Editing an antibody against an HtaA domain, one variant at a time

Target, an HtaA domain-containing protein from Micrococcaceae: MRYLGALEDTQVELDGGASMLDVGAFNFPLAVDALDSPGSYAFRGTVQLTAHGGLLAVTLRDPQLDIQEDTATLSVDSGTGHPLVLCTLEGGAYEALGEDLVWSADKVCLTEAGVPTFGGQYQPGQALDPVLLRIPLS
Starting antibody, heavy chain variable domain (HC) and light chain variable domain (LC): VH: EVQLVESGGGLVQPGGSLRLSCAASGFTFSNNWMSWVRQAPGKGLEWVANISSSGSTTYYLDSLKGRFTISRDNAKNSLYLQMNSLRAEDTAVYYCARITEVKMGALDPWGQGTLVTVSS VL: DIQMTQSPSSLSASVGDRVTITCRASQGVYKFLAWYQQKPGKAPKLLLYAASNLQSGVPSRFSGSGSGTDFTLTISSLQPEDFATYYCQQNLYYPRTFGQGTKVEIK

Backbone model:
Amino acid sequence: MRYLGALEDTQVELDGGASMLDVGAFNFPLAVDALDSPGSYAFRGTVQLTAHGGLLAVTLRDPQLDIQEDTATLSVDSGTGHPLVLCTLEGGAYEALGEDLVWSADKVCLTEAGVPTFGGQYQPGQALDPVLLRIPLS
Amino acid sequence: EVQLVESGGGLVQPGGSLRLSCAASGFTFSNNWMSWVRQAPGKGLEWVANISSSGSTTYYLDSLKGRFTISRDNAKNSLYLQMNSLRAEDTAVYYCARITEVKMGALDPWGQGTLVTVSS
Amino acid sequence: DIQMTQSPSSLSASVGDRVTITCRASQGVYKFLAWYQQKPGKAPKLLLYAASNLQSGVPSRFSGSGSGTDFTLTISSLQPEDFATYYCQQNLYYPRTFGQGTKVEIK
């Protein structure tokens, strides 16, 4: 799973197995094998972003994707022991692409509760960069 | 109540064209991938095409590619199948169905179907 | 393309009998397997999804099992309303494919 955003003048710190794929794209490894647990996917790792000399600080910790009837949610560890639903995801589908099971959504929208996570840089309901679940098919 | 209602079937000559419609209600149409499935008289089910929620991605049964076009209008909650260069083997009841991601791609619900007959 | 093979193609059983229908995929599809019931002149309806999950409103006498290539639909005690044709479908790989169907008749 990854988050893609603007990285100009940005410092990046990665922990817990999180990695950077390209500028603005991050990968969080699955915390457990998921192929027999459809609909709820836990990831591990932390991405910390700071920009503007520390004025913007963003922490994305241990994401979790939950797929529901008409939507899905992506939540993160808020640092308080209580998960924070960061965004909603709409129009998702499972696909086998090459040797991977992929789930991706057409729309990713920031929740009102998620606004503080990005230091107020975004509005509630604002479209965010793509989110992709990838599970190897053996 | 989730409902899908197909229309536009009928009798058409070989080489002709027909456009099927599917009206959706009772769910957020623009959040869901949609599917067309057909069934020839006395035969089993055959998948025809899928379309993404935005309409940007489509998949077709290979033998129908180039002749059939799936499309949607999210403002009208409507799914379409344009069928061109029709052949006798395209005679079938055509169903629209919602693809449910939470049910790992299962089709629920199905419309009641519309009959397309291709005959001289 | 993934071929889905159902067995048997048809069967006859008495009310109250236990009925088992199998579905085999030519390649592994994990749990991306649905079962549909179709009565004559009607649209199919979803019975089971993700191989073993019962659709809302479907009686508990229906159950499913399997993962990968081998799947089973079981009706624990056949009822008169269960006369129908049953289809499996894999929905992991394109093209999406259905089994050829199993017709269930009462003796």

The antibody residues are numbered sequentially along each chain, and HC or LC marks every one of them; residues without a chain label belong to the target. The structures and binding effects described here all come from computation, and none has been measured in a laboratory.

The site mixes strands and loops. One part is rich in acid: E69 and D70 in a loop, with E90, E95 and D106 on nearby strands. Greasier ground lies around I67, A96, L101 and L137. In the starting model, the heavy chain covers most of the acidic part. HC R98 forms a salt bridge with E69, HC S53 and HC S54 hydrogen-bond to D106, and HC Y59 does the same with E95. HC W33 packs on A93. The light chain sits over the greasier side, with LC F32 on Y94 and L101, and LC L92 and LC Y93 on A96.

Each variant below is compared with the template, meaning the best design so far. A variant predicted to bind better becomes the next template; otherwise the template stays as it was.

1. The first variant carried N to F at position 31 of HC, in the first heavy chain loop. The asparagine packed against E90. The edit is predicted to impair binding, so the starting design remained the template. The model gave no reliable placement for the phenylalanine, so its contacts are unknown. A likely reason is polarity: a large, greasy ring has little to offer an acidic neighbor such as E90.

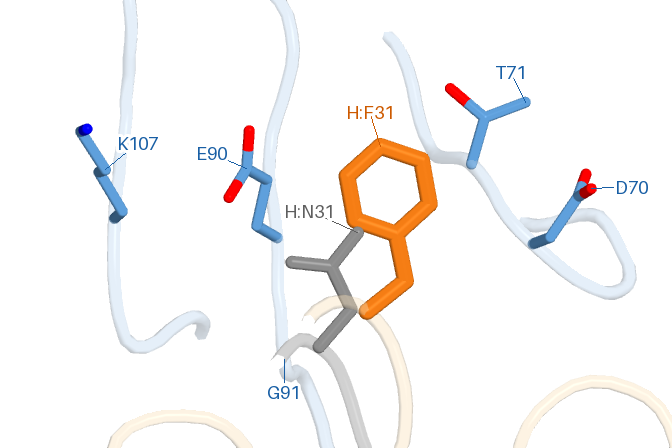
HC N31F beside target residues D70, E90 and G91, with the old side chain in gray, the new one in orange and the target in blue. The close-ups each come from a single predicted structure, whose polar contacts are dashed; a bond that most other predictions lack is treated as absent in the text.

2. Next came L to F at position 92 of LC, in the third light chain loop. This leucine rested on A96, a small residue on a target strand. The variant is computed to be unfavorable and was set aside. The new ring could not be placed with confidence. Phenylalanine is as greasy as leucine but bulkier, so size may be the problem.

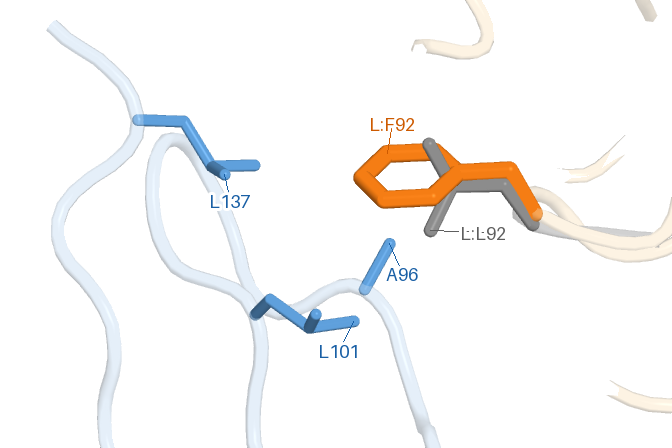
LC L92F near target residues A96, L101 and L137.

3. At position 32 of LC, in the first light chain loop, the edit was F to V. The phenylalanine packed on Y94 and L101, one aromatic and one aliphatic residue. Shortening it is predicted to be deleterious, and the template did not change. Valine's position was uncertain in the model, but it is smaller and lacks an aromatic ring, so it probably covers less of that greasy surface.

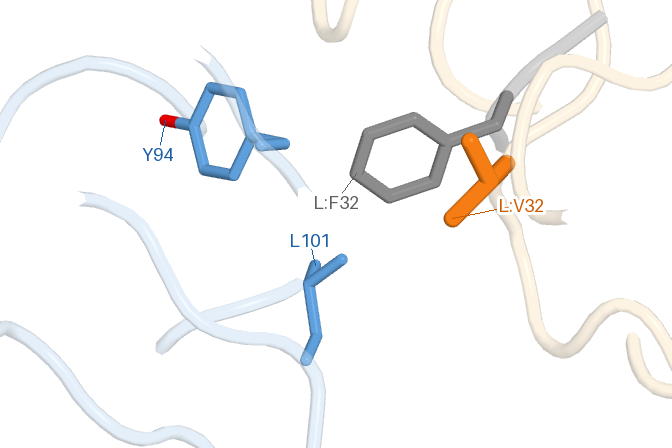
LC F32V facing target residues Y94 and L101.

4. The fourth variant returned to position 92 of LC with L to R, putting a long, charged side chain where leucine had packed on A96. Binding is predicted to be impaired, and the edit was not kept. Again no dependable contacts emerged for the new residue. Arginine is both longer than leucine and charged, and either property could sit poorly against a small, nonpolar alanine.

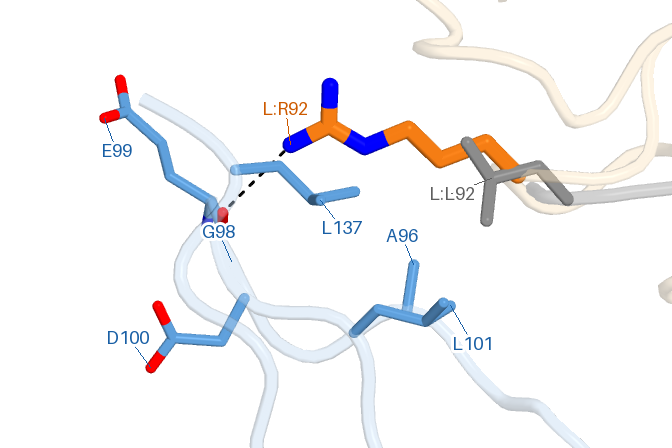
LC L92R near target residues A96, E99, D100 and L137.

5. Two edits were then made together: S to F at position 53 of HC and L to H at position 92 of LC. The serine, in the second heavy chain loop, hydrogen-bonded to D106; the leucine packed on A96. The pair is computed to be unfavorable, leaving the starting design as the template. Neither new side chain was placed reliably. Phenylalanine's side chain cannot form the hydrogen bond that serine's can, and histidine is more polar than leucine, but the two effects cannot be separated here.

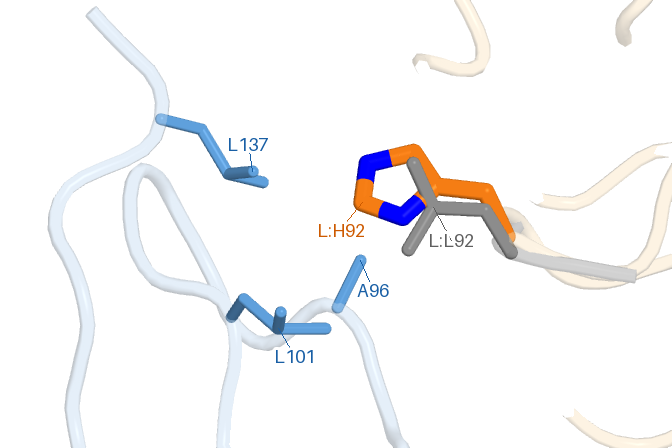
LC L92H laid onto the earlier design's pose, near target residues A96, L101 and L137.

6. Position 101 of HC lies in the third heavy chain loop, where a glutamate packed on G92. The edit was E to R, a reversal of charge. It is predicted to be deleterious and was dropped. On charge alone this is surprising, since E69 and D70 are close by. The arginine had no trustworthy position, so the contacts do not explain the result; its greater length may have made it hard to accommodate.

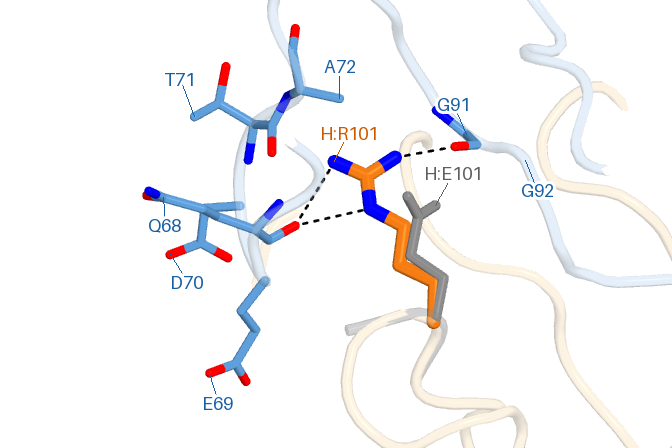
HC E101R among target residues Q68, E69, D70 and G92.

7. The seventh variant carried N to H at position 32 of HC, next door to N31. The asparagine made only marginal contact with D70. The edit is predicted to improve binding, and HC N32H was carried forward into the template. In the model, the histidine side chain hydrogen-bonds to D70 and to the backbone of E69. Histidine can hydrogen-bond and can also carry a positive charge, which plausibly suits this acidic loop.

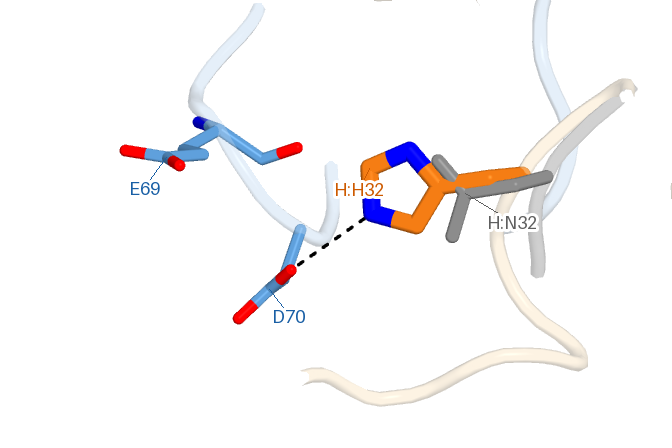
HC N32H beside target residues E69 and D70.

8. At position 102 of HC, the edit was V to F. In the new template the valine packed on I67, Q68 and E69. The outcome is predicted to be neutral, so the valine stayed. Phenylalanine packed on the same three residues, which suggests that the extra bulk was tolerated but brought no new partner.

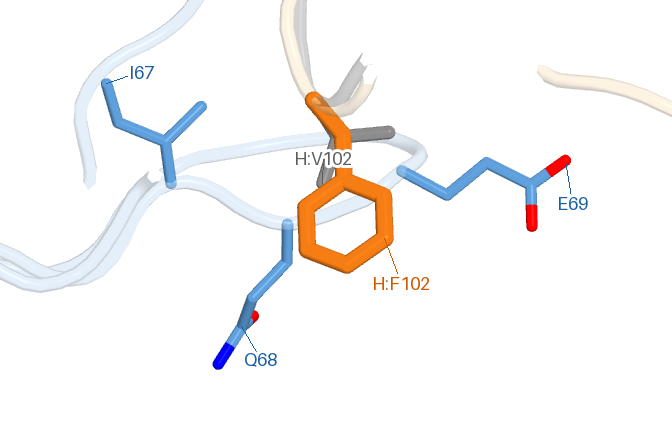
HC V102F against target residues I67, Q68 and E69.

9. R to K at position 98 of HC tested the salt bridge to E69 while keeping the positive charge. The variant is computed to be about as good as the template, and arginine was retained. Lysine formed a salt bridge with E69 too. That shared charge probably accounts for the similar result.

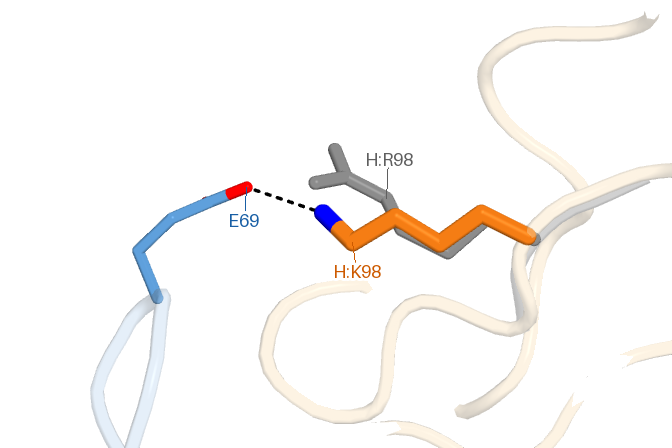
HC R98K facing target residue E69.

10. Position 101 of HC came up again, this time with E to Q. The glutamate still packed on G92 and made no hydrogen bond to the target. This edit is predicted to be beneficial, and HC E101Q joined HC N32H in the template. The glutamine packed on I67 and G92, and its side chain hydrogen-bonded to W103 and to the backbone of Q68 and T71. Elsewhere, the backbone of LC L92 gained a hydrogen bond with the backbone of A96. Glutamine is close to glutamate in size, but its neutral amide can both give and accept hydrogen bonds, which may be what this mixed surface rewards.

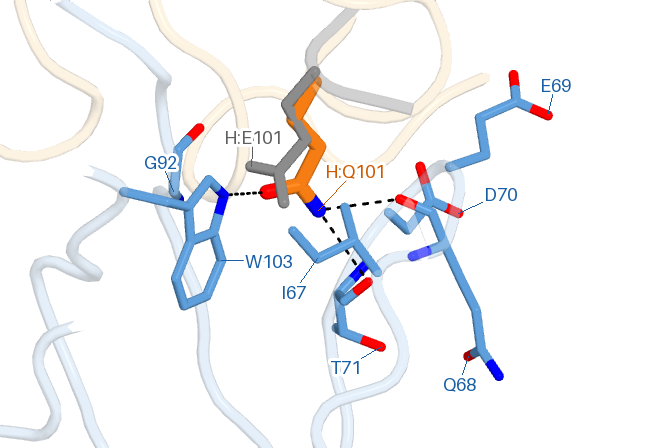
HC E101Q among target residues I67, Q68, T71, G92 and W103.

11. Another paired variant combined T to S at position 100 of HC with Q to L at position 101. The threonine had no steady contact with the target; the glutamine had the packing and hydrogen bonds just described. Together the edits are predicted to impair binding, and neither was kept. Leucine packed widely, on I67, G92, A93, Y94 and W103, but its side chain cannot hydrogen-bond. New hydrogen bonds from HC T28 to D70 and from HC H32 to the backbone of E69 did not make up the difference. Losing the glutamine's hydrogen bonds is the likeliest cause, although the serine, also without steady contact, cannot be fully excluded.

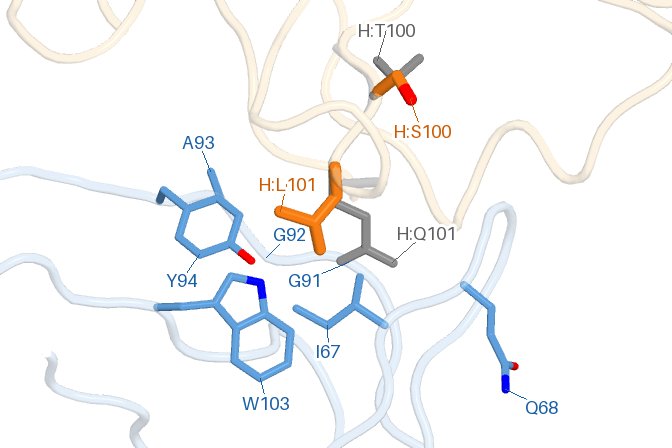
HC Q101L with HC T100S, near target residues I67, G92, Y94 and W103.

12. The next pair spanned both chains: M to R at position 104 of HC and Y to H at position 30 of LC. The methionine packed on P38. The tyrosine packed on L35 and L137 and hydrogen-bonded to the backbone of L137. The combination is computed to be favorable, and both edits entered the template. The arginine side chain hydrogen-bonded to the backbone of S37, while the histidine reproduced the tyrosine's contacts. The new hydrogen bond is a tempting explanation, but the edits were never tried apart, so the credit stays shared.

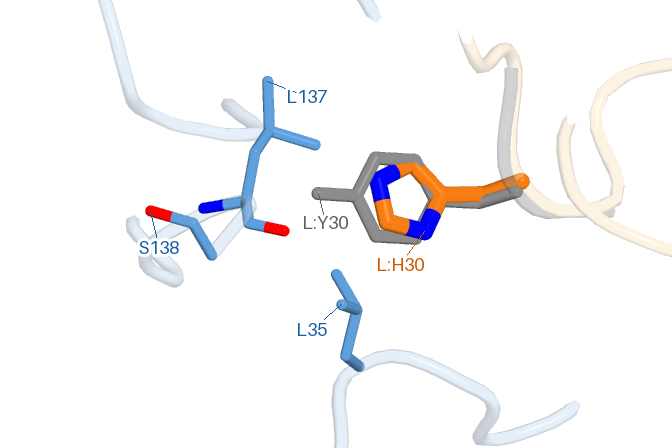
LC Y30H near target residues L35, L137 and S138.

13. N to Q at position 31 of HC was paired with Y to F at position 94 of LC. In this template the asparagine packed on E90, its side chain hydrogen-bonded to the backbone of D70, and its backbone paired with that of G91. The tyrosine only grazed E95. No real change in binding is predicted, and the template stood. The glutamine kept the packing and the backbone pairing but lost the hydrogen bond to D70, while the phenylalanine still just grazed E95. Glutamine's polar character may explain why it was tolerated, though opposing effects from the two edits could also cancel.

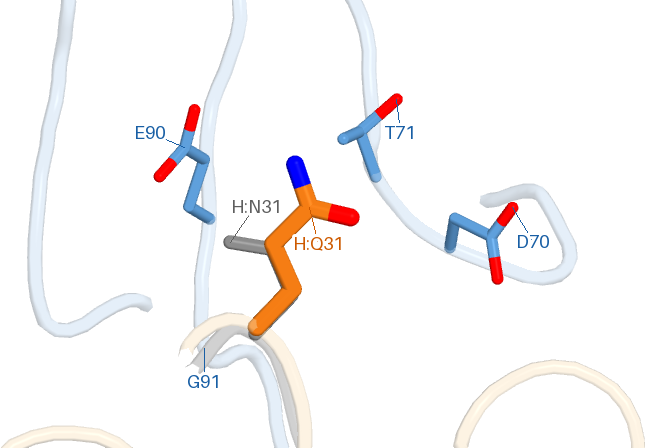
HC N31Q beside target residues D70, E90 and G91.

14. The last variant made R to A at position 98 of HC, removing the side chain that bridged to E69. It is predicted to be deleterious, and the arginine stayed. Alanine had no steady contact with the target. HC R104 gained a hydrogen bond to the backbone of L35, but hydrogen bonds from HC N31, LC L92 and LC R96 disappeared. The simplest reading is that E69 lost its positively charged partner.

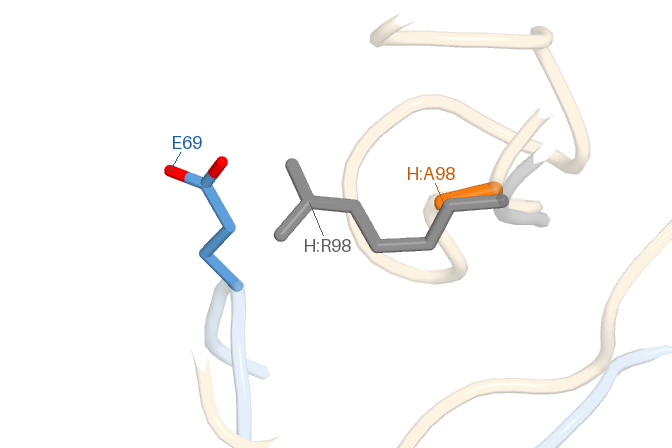
HC R98A facing target residue E69.

The best design overall is therefore the template left by the twelfth variant, with HC N32H, HC E101Q, HC M104R and LC Y30H. It is predicted to bind far better than the starting antibody, on a modelled interface that deserves only moderate confidence.

Final design: VH: EVQLVESGGGLVQPGGSLRLSCAASGFTFSNHWMSWVRQAPGKGLEWVANISSSGSTTYYLDSLKGRFTISRDNAKNSLYLQMNSLRAEDTAVYYCARITQVKRGALDPWGQGTLVTVSS VL: DIQMTQSPSSLSASVGDRVTITCRASQGVHKFLAWYQQKPGKAPKLLLYAASNLQSGVPSRFSGSGSGTDFTLTISSLQPEDFATYYCQQNLYYPRTFGQGTKVEIK

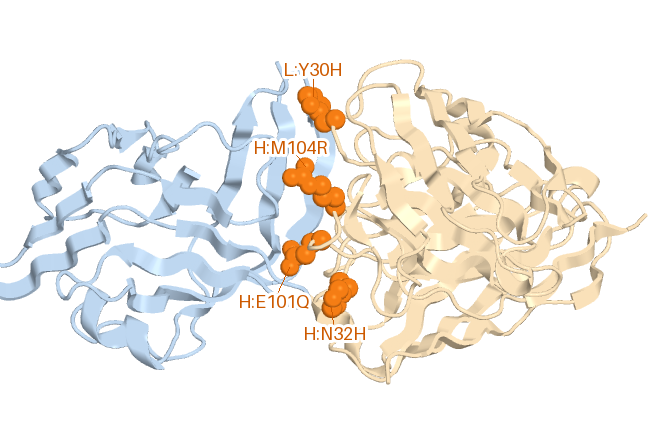
The whole final complex, with the target in pale blue, the antibody in pale orange and the side chains that differ from the start as orange spheres.

What does this target want from a binder? The predictions favor a positive charge at HC 98 to meet E69: arginine and lysine served equally, and alanine did not. They favor histidine at HC 32, near E69 and D70, and glutamine at HC 101, where glutamate, arginine and, in a paired variant, leucine all fared worse. At HC 31, a polar side chain looks safer than a large greasy one. HC 102 accepts valine or phenylalanine.

On the light chain, the predictions favor leaving leucine at LC 92, since phenylalanine and arginine each did worse, as did histidine in a paired variant. Phenylalanine at LC 32 is preferred to the smaller valine. Arginine at HC 104 and histidine at LC 30 are favored only as a pair, and the case for keeping serine at HC 53 is tentative, because its one replacement came alongside another edit. Broadly, the predictions favor matching the acidic loop with positive charge or hydrogen bonds, keeping well-fitted greasy contacts around A96 and L101, and avoiding extra bulk or charge against A96.